# Fitting a Helical Minibinder to Bacterioferritin

A surface that mixes hydrocarbon, charge and exposed backbone poses a problem of compensation: each polar group that a partner covers gives up water and needs something in return. The site considered here, on bacterioferritin from Actinomycetota, presented all three, with nonpolar and acidic side chains on helices beside a stretch of loop.

Target sequence: MNGDPRIIEMLNESLTAELTAVNQYFIASKMADDWSYSKLAKEYYDESIDEMKHAETIIDRILFLDGVPNMQRLFPVEVGESLIEQFQLNYEMEKRAVLRYRAGSALCHEASDPGTRNLLEALLKSEEHHVDDAEAELANLDQIGEKLWLAKWV

Starting minibinder, 74 residues: SQRDELVKFAERLMRKLFNHAKKMHFKKNPKAQKEVEEKMDKLIKQMKDDPKVNVMSSLMEFSRFNIKKIKESQ

Modelled complex:
Amino acid sequence: MNGDPRIIEMLNESLTAELTAVNQYFIASKMADDWSYSKLAKEYYDESIDEMKHAETIIDRILFLDGVPNMQRLFPVEVGESLIEQFQLNYEMEKRAVLRYRAGSALCHEASDPGTRNLLEALLKSEEHHVDDAEAELANLDQIGEKLWLAKWV
Amino acid sequence: SQRDELVKFAERLMRKLFNHAKKMHFKKNPKAQKEVEEKMDKLIKQMKDDPKVNVMSSLMEFSRFNIKKIKESQ
Repeated sequence: MNGDPRIIEMLNESLTAELTAVNQYFIASKMADDWSYSKLAKEYYDESIDEMKHAETIIDRILFLDGVPNMQRLFPVEVGESLIEQFQLNYEMEKRAVLRYRAGSALCHEASDPGTRNLLEALLKSEEHHVDDAEAELANLDQIGEKLWLAKWV
Repeated sequence: SQRDELVKFAERLMRKLFNHAKKMHFKKNPKAQKEVEEKMDKLIKQMKDDPKVNVMSSLMEFSRFNIKKIKESQ
């Protein structure tokens, strides 16, 4: 089916962001594992798998719309100097994803593409859940302090 | 392993891209189809055989090559 070029472009930007997230969570998982924070490494591994699922969903939609998926580049992958900094960087990345899917959903409405809108709104719900979880962890970090917060991830 | 899942992911994506390009862009260009298939098979083998191969870089290399051949077929 011939898709709206604006929708295909937006989907390709979202794909770039998702592949960036796959790589950033993969690195974050290896970083946590290197320091023996096994529970945090597991959480980041699972996040990387989720972002792989999001990327595949987006690719399937681009292909249905007879677009060409563009995986020629990533956005900058952000790697921090500590596990706390890395958690914050990943949280900021998730907030950017929420804003991206909100904007994409609005574009789908303007372009009369409810199929793509429904797909993006499902992804938006997933990303909002991740943001909510991250904010709860950051609030917990603030309440119990860095050493106790890190210790629960061993 | 985490890398094994990433390799599986990259292989699935490469095959989806190739199969769609074959159907939509290479139908009357068997040379491009063969070149893209050979590139795909080579990159998949390299990822599976050598744990030092960067999986995401391989996926991006395939995407660039596939897009190049699609444009040459237009």

Every structure and outcome described here was predicted by a model, and none was measured in an experiment.

The binder's first helix lay along the target's helices, while its third helix mainly faced the target loop from Val68 to Leu74. Each design was made from the best one so far, the incumbent, and compared with it. Mutations always refer to the binder.

## 1. R12Y

R12Y, in the first helix, was expected to reduce affinity sharply. Binder Arg12 had formed a salt bridge with target Glu56. Tyrosine still touched that glutamate and hydrogen-bonded to it, but a neutral phenol was probably a poor substitute for a positive charge. Contacts with target Ile49, Ala55 and Gln72 were also lost, and the starting design remained the incumbent.

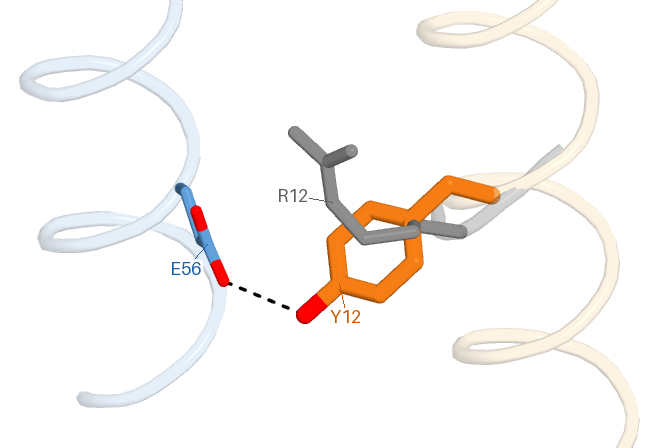
R12Y is shown beside target Glu56, with the old side chain in gray, the new one in orange and the target in blue. Throughout, dashed lines are the polar contacts of just the one model drawn; the discussion ignores those that don't recur across predictions.

## 2. Q2Y and F9V

Together, the first-helix mutations Q2Y and F9V were expected to reduce affinity greatly. Binder Tyr2 reached target Ser48 and Ile49 and made new hydrogen bonds. Val9, however, kept only target Met52, where phenylalanine had also covered Leu19 and Ala55. Lost nonpolar packing was a plausible cause, although neither mutation was tested alone.

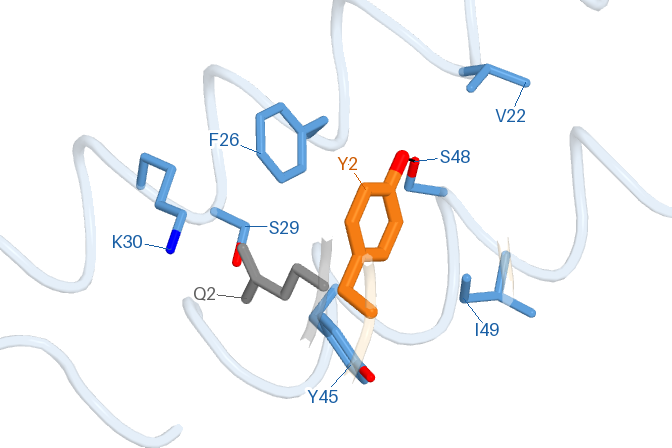
Q2Y is shown among target residues including Phe26, Ser29, Tyr45, Ser48 and Ile49.

## 3. Q2L

The single mutation Q2L was expected to enhance affinity. Binder Gln2 had rested against target Phe26 and Tyr45 and hydrogen-bonded to Ser29. Leucine gave up that bond, kept both aromatic neighbours and added Ser48 and Ile49, suggesting that this largely nonpolar patch suited a hydrocarbon better than an amide. Elsewhere, binder Arg3 met target Phe26, and binder His20 bonded to target Asp66. This design became the incumbent.

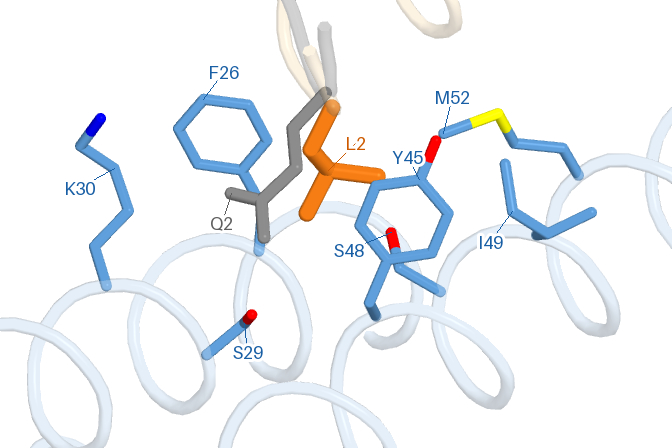
Q2L is shown with target Phe26, Ser29, Tyr45, Ser48 and Ile49 among its neighbours.

## 4. D41N

With D41N, expected affinity stayed about the same. The position lay in the binder's second helix, where neither the acid nor its neutral amide made a lasting contact with the target. The incumbent was kept.

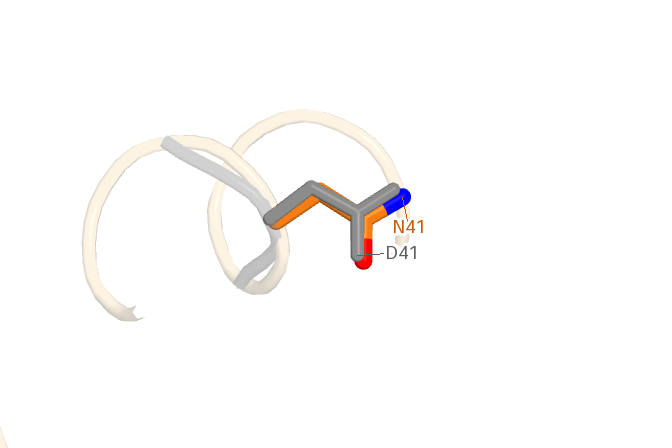
D41N is shown with no target residue near enough to draw.

## 5. L13R and K16H

Combining L13R and K16H in the first helix was expected to reduce affinity severely. Binder Leu13 had lain against target Glu56 and Ile59, and Lys16 had formed salt bridges with target Glu56 and Asp60. The mutant could not be placed reliably, so its contacts were unknown. Burying a charge at position 13, replacing lysine with a mostly neutral histidine, or both could have been responsible.

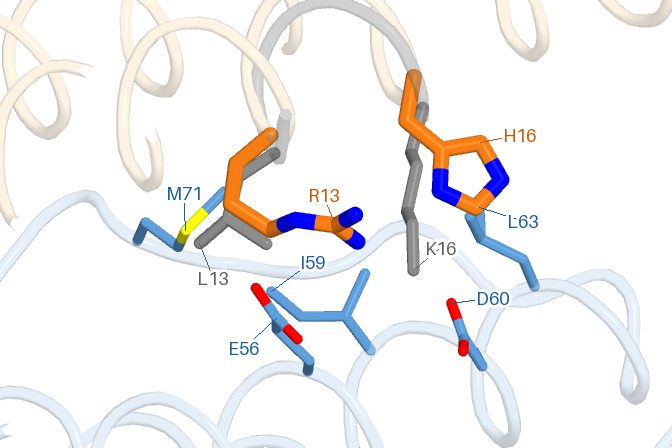
L13R and K16H are shown with target Glu56, Ile59, Asp60, Leu63 and Met71.

## 6. S57E

S57E was expected to leave affinity essentially unchanged. Although it sat in the third helix, neither serine nor glutamate engaged the target steadily, and the added charge apparently mattered little. The mutation was not retained.

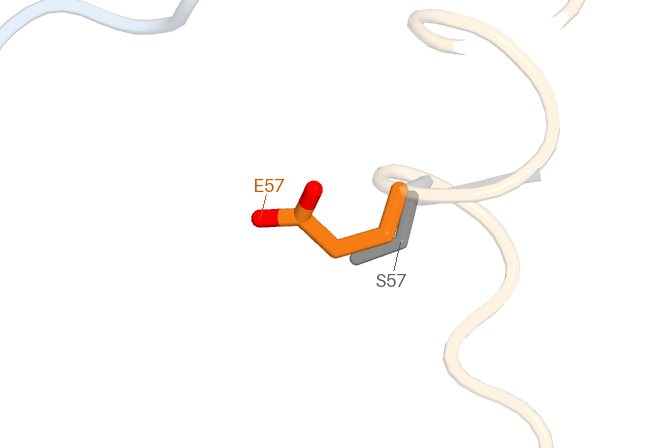
S57E is shown without target residues, none being close enough.

## 7. L6W

Enlarging a first-helix residue through L6W was expected to reduce affinity. Tryptophan kept leucine's contacts with target Phe26 and Met52 and added Val22 and Asn23. Meanwhile, the binder's third helix lost contacts with target Val22, Leu74 and Asn70. The bulky indole may have made room for itself at that helix's expense, and leucine stayed.

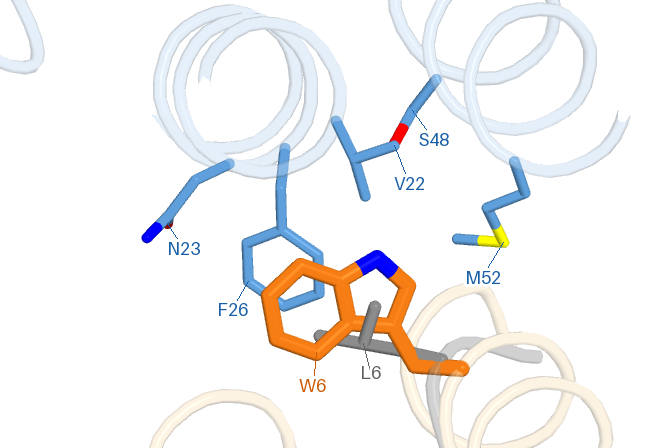
L6W is shown with target Val22, Asn23, Phe26, Ser48 and Met52.

## 8. D41N and M60Q

The pairing of D41N with M60Q was expected to enhance affinity. Binder Asn41 again had no steady partner on the target. In the third helix, Met60 had spread across target Met71 to Leu74, whereas glutamine settled against Gln72 and hydrogen-bonded to its backbone. Because D41N alone had been neutral, the gain probably came from M60Q, whose amide could satisfy an exposed peptide group. Both mutations entered the incumbent.

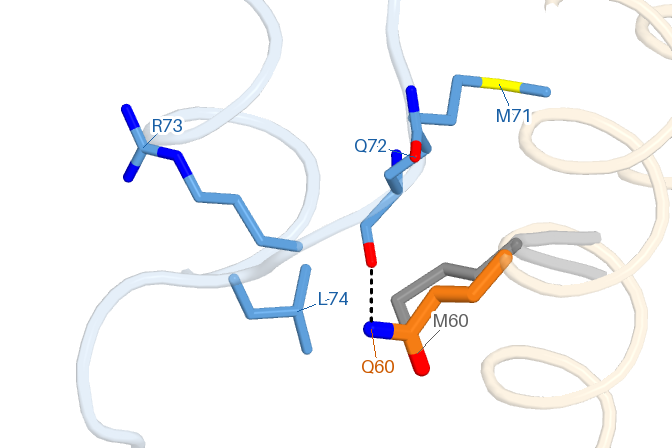
M60Q is shown beside target Met71, Gln72, Arg73 and Leu74.

## 9. S1L

At the binder's amino terminus, S1L was expected to reduce affinity. Serine and leucine alike only grazed target Tyr45. Farther away, binder Leu13 and Leu17 gained contact with target Met71, while Ile67 lost target Gln72. These shifts offered no clear explanation, and serine was kept.

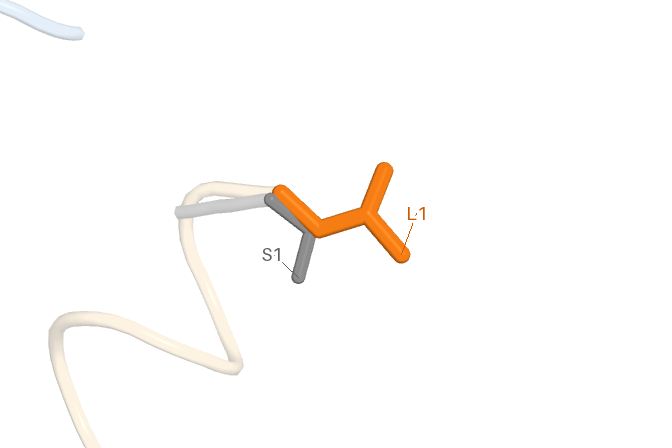
S1L is shown with no target residue within drawing distance.

## 10. R12P

A reduction in affinity was expected from R12P. Proline made no steady target contact, so the arginine's salt bridge to target Glu56 disappeared, as did the one from binder Lys16 to the same acid. Proline may also have distorted the first helix, but the loss of positive charge was what this design shared with R12Y.

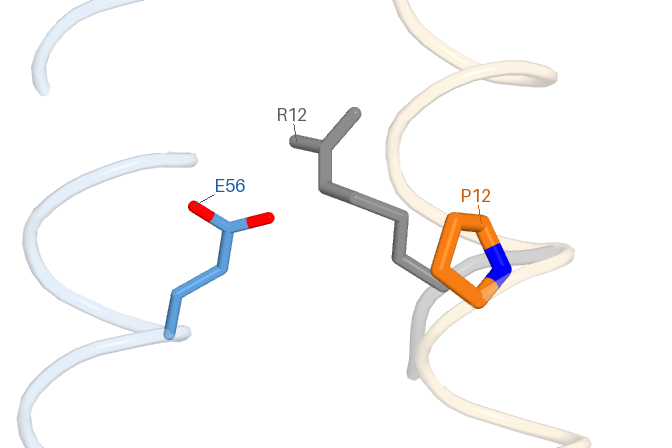
R12P is shown opposite target Glu56.

## 11. I67M

Late in the third helix, I67M was expected to reduce affinity. Isoleucine had touched target Val68, Asn70 and Gln72, of which methionine retained only Val68. The branched, less flexible side chain seemed to fit the loop better, and it remained in place.

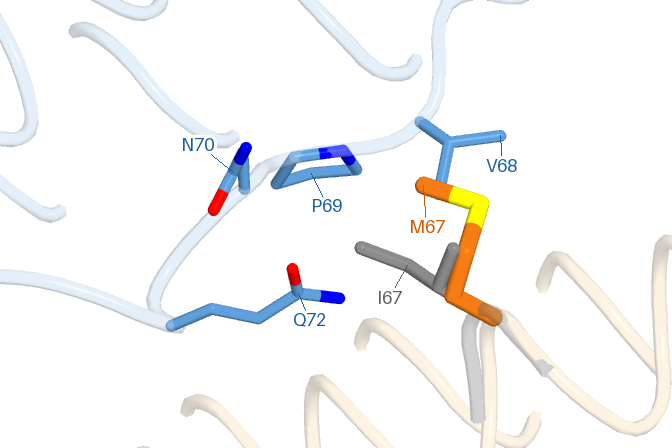
I67M is shown against target Val68, Pro69, Asn70 and Gln72.

## 12. L6I and L13V

Little change in affinity was expected from L6I with L13V, both in the first helix. Binder Ile6 added target Val22 to the existing contacts with Phe26 and Met52, while the shorter Val13 kept target Ile59 but lost Glu56. Either both aliphatic exchanges were tolerated or their effects cancelled. Neither was carried forward.

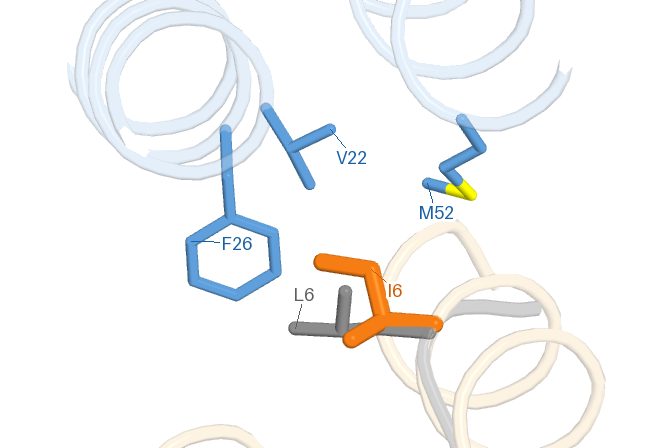
L6I is shown with target Val22, Phe26 and Met52.

## 13. S63A

S63A, which removed a hydroxyl from the third helix, was expected to reduce affinity. Alanine still touched target Met71 but could not reproduce serine's hydrogen bond to its backbone. Binder Gln60 picked up a bond to that backbone, apparently without making up the loss. Binder Lys16 and His20 also lost polar links to target Glu56 and Asp66, respectively.

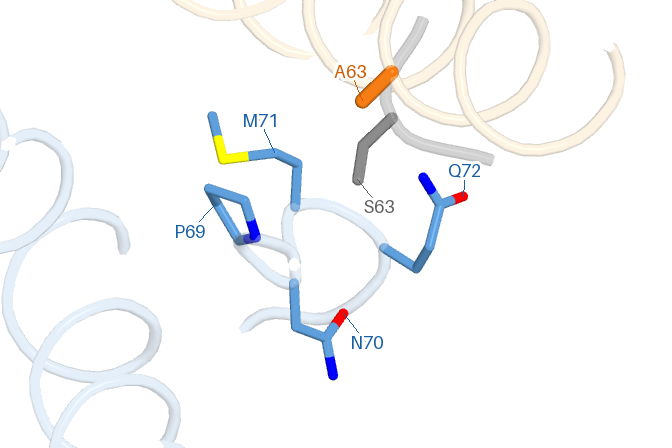
S63A is shown beside target Pro69, Asn70, Met71 and Gln72.

## 14. E5Y

Affinity was expected to hold roughly steady with E5Y. Glutamate and tyrosine both leaned on target Ile49 from the first helix, and the aromatic ring found no additional partner. The incumbent stood.

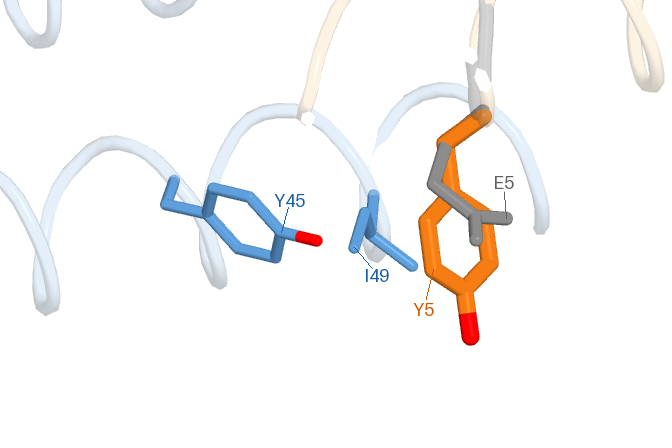
E5Y is shown near target Tyr45 and Ile49.

## 15. L17A and S63N

The design carrying L17A and S63N was expected to match the incumbent's affinity, more or less. In the first helix, Leu17 had rested on target Ile59 and Pro69, whereas alanine only brushed Leu63 and Met71. In the third, Asn63 hydrogen-bonded to the backbone of target Pro69 as well as Met71. However, binder Gln60 lost its bond to target Gln72, and Lys16 its salt bridge to target Glu56. The pair was not adopted.

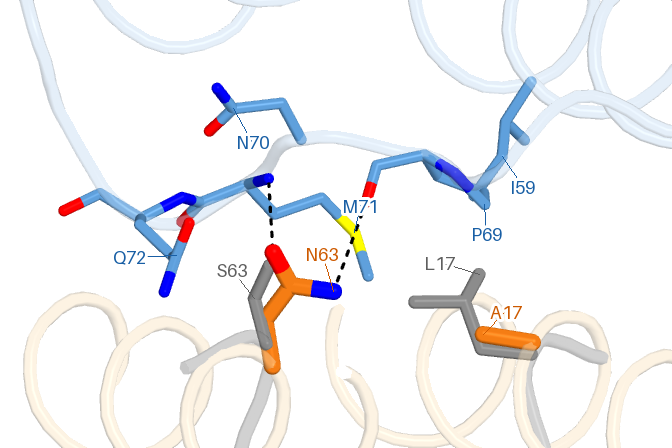
S63N and L17A are shown with target Ile59, Pro69, Asn70, Met71 and Gln72.

## 16. L17Y

Introducing a ring through L17Y was expected to reduce affinity. Tyrosine kept target Pro69 and exchanged Ile59 for Met71. Binder Lys16 lost its salt bridge to target Glu56, and Met56 parted from target Val22, suggesting that extra bulk here shifted the way the binder sat.

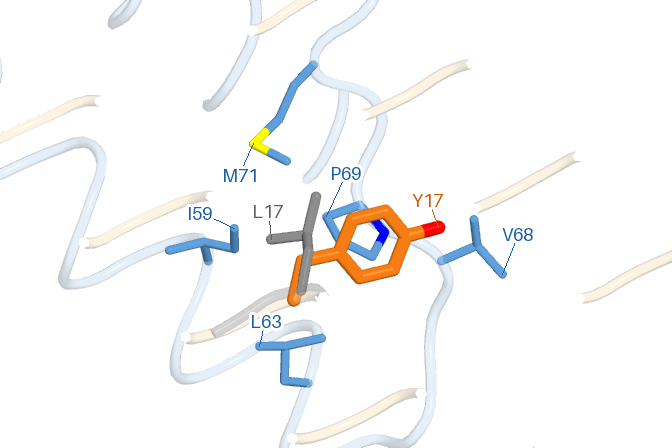
L17Y is shown among target Ile59, Leu63, Val68, Pro69 and Met71.

## 17. L17A

On its own, L17A was expected to enhance affinity. Alanine gave up leucine's packing and merely skimmed target Leu63, Pro69 and Met71, but binder Leu13 gained target Met71 and binder Leu59 gained target Leu19. A small residue may have let its neighbours settle while preserving the polar contacts. The comparison also implied that S63N had cancelled this benefit in design 15. L17A joined the incumbent.

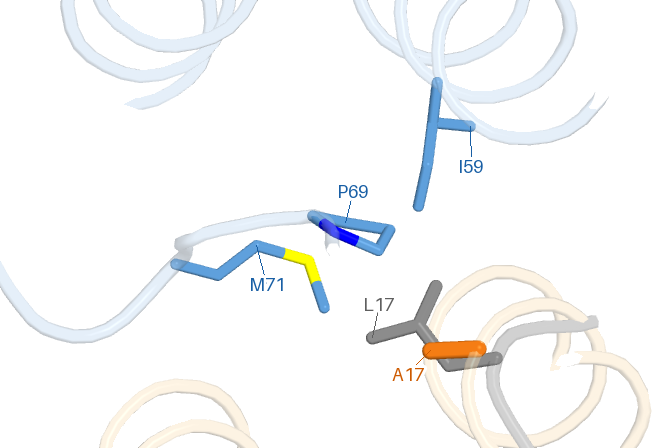
L17A is shown with target Ile59, Pro69 and Met71.

## 18. M24R and L59I

No appreciable change in affinity was expected when M24R accompanied L59I. In the first helix, Arg24 kept methionine's contact with target Asp66 and added a salt bridge. In the third, binder Ile59 held target Met71 but lost Leu19. The gain and loss may have balanced, or both may have been minor. The incumbent was retained.

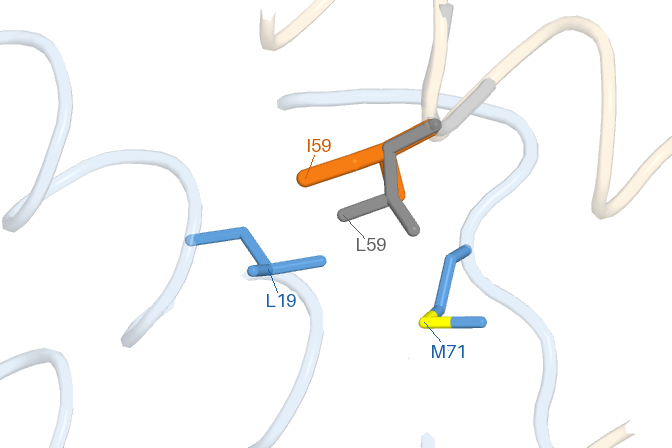
L59I is shown with target Leu19 and Met71.

## 19. R3M

R3M, early in the first helix, was expected to have little effect on affinity. Methionine lay against target Phe26 as arginine had, suggesting that this contact did not require a charge. Binder Gln60 lost its bond to the backbone of target Gln72 without an evident net cost. The mutation was not kept.

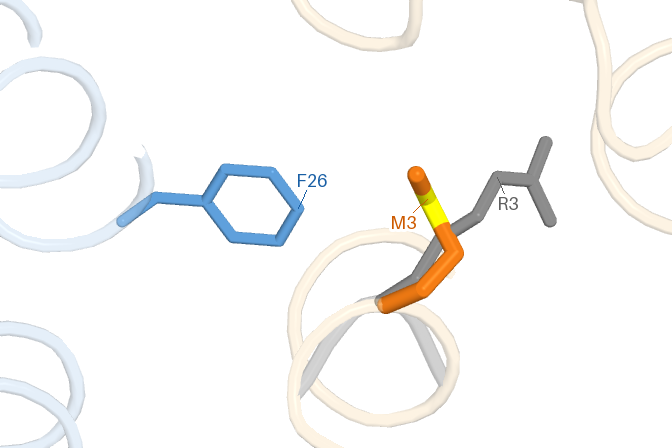
R3M is shown next to target Phe26.

## The resulting binder and the preferences of the site

Design 17 was the best overall. It carried Q2L, L17A, D41N and M60Q, which together were expected to enhance affinity greatly over the start.

Final sequence: SLRDELVKFAERLMRKAFNHAKKMHFKKNPKAQKEVEEKMNKLIKQMKDDPKVNVMSSLQEFSRFNIKKIKESQ

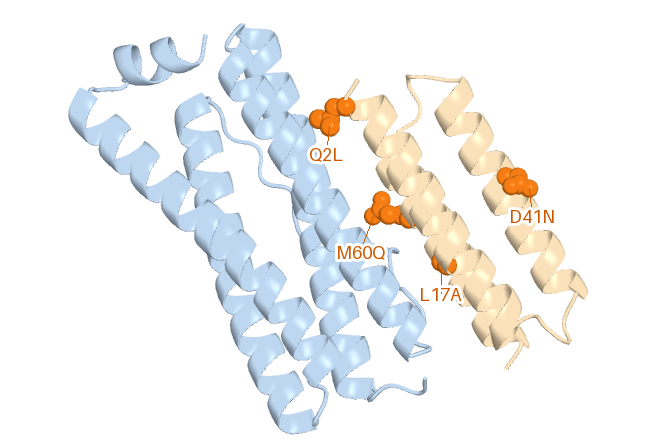
The whole final complex is shown with the target in pale blue, the binder in pale orange and the side chains that differ from the start as orange spheres.

Along the binder's first helix, the predictions favored nonpolar side chains of fitting size. Leu2 and Leu6 covered the patch around target Phe26, Phe9 spanned target Leu19, Met52 and Ala55, and Leu13 met target Ile59 and Met71. The evidence for Phe9 and Leu13 came only from paired mutations. Greater bulk was no guarantee of improvement: tryptophan at position 6 and tyrosine at 17 were disfavored, and alanine served best at 17.

Opposite target Glu56 and Asp60, the predictions favored positive charge. Both replacements of binder Arg12 lowered expected affinity, and Lys16 bridged both acids, although its contribution was never isolated.

Along the target loop, they favored hydrogen bonds to the backbone from binder Gln60 and Ser63, with branched Ile67 packed alongside. Alanine at 63, methionine at 67 and probably asparagine at 63 were choices to avoid, while binder positions 3, 5, 41 and 57 tolerated the substitutions tried. The preferred binder thus set hydrocarbon against the nonpolar patches, cations against the acids and neutral polar groups against the exposed backbone.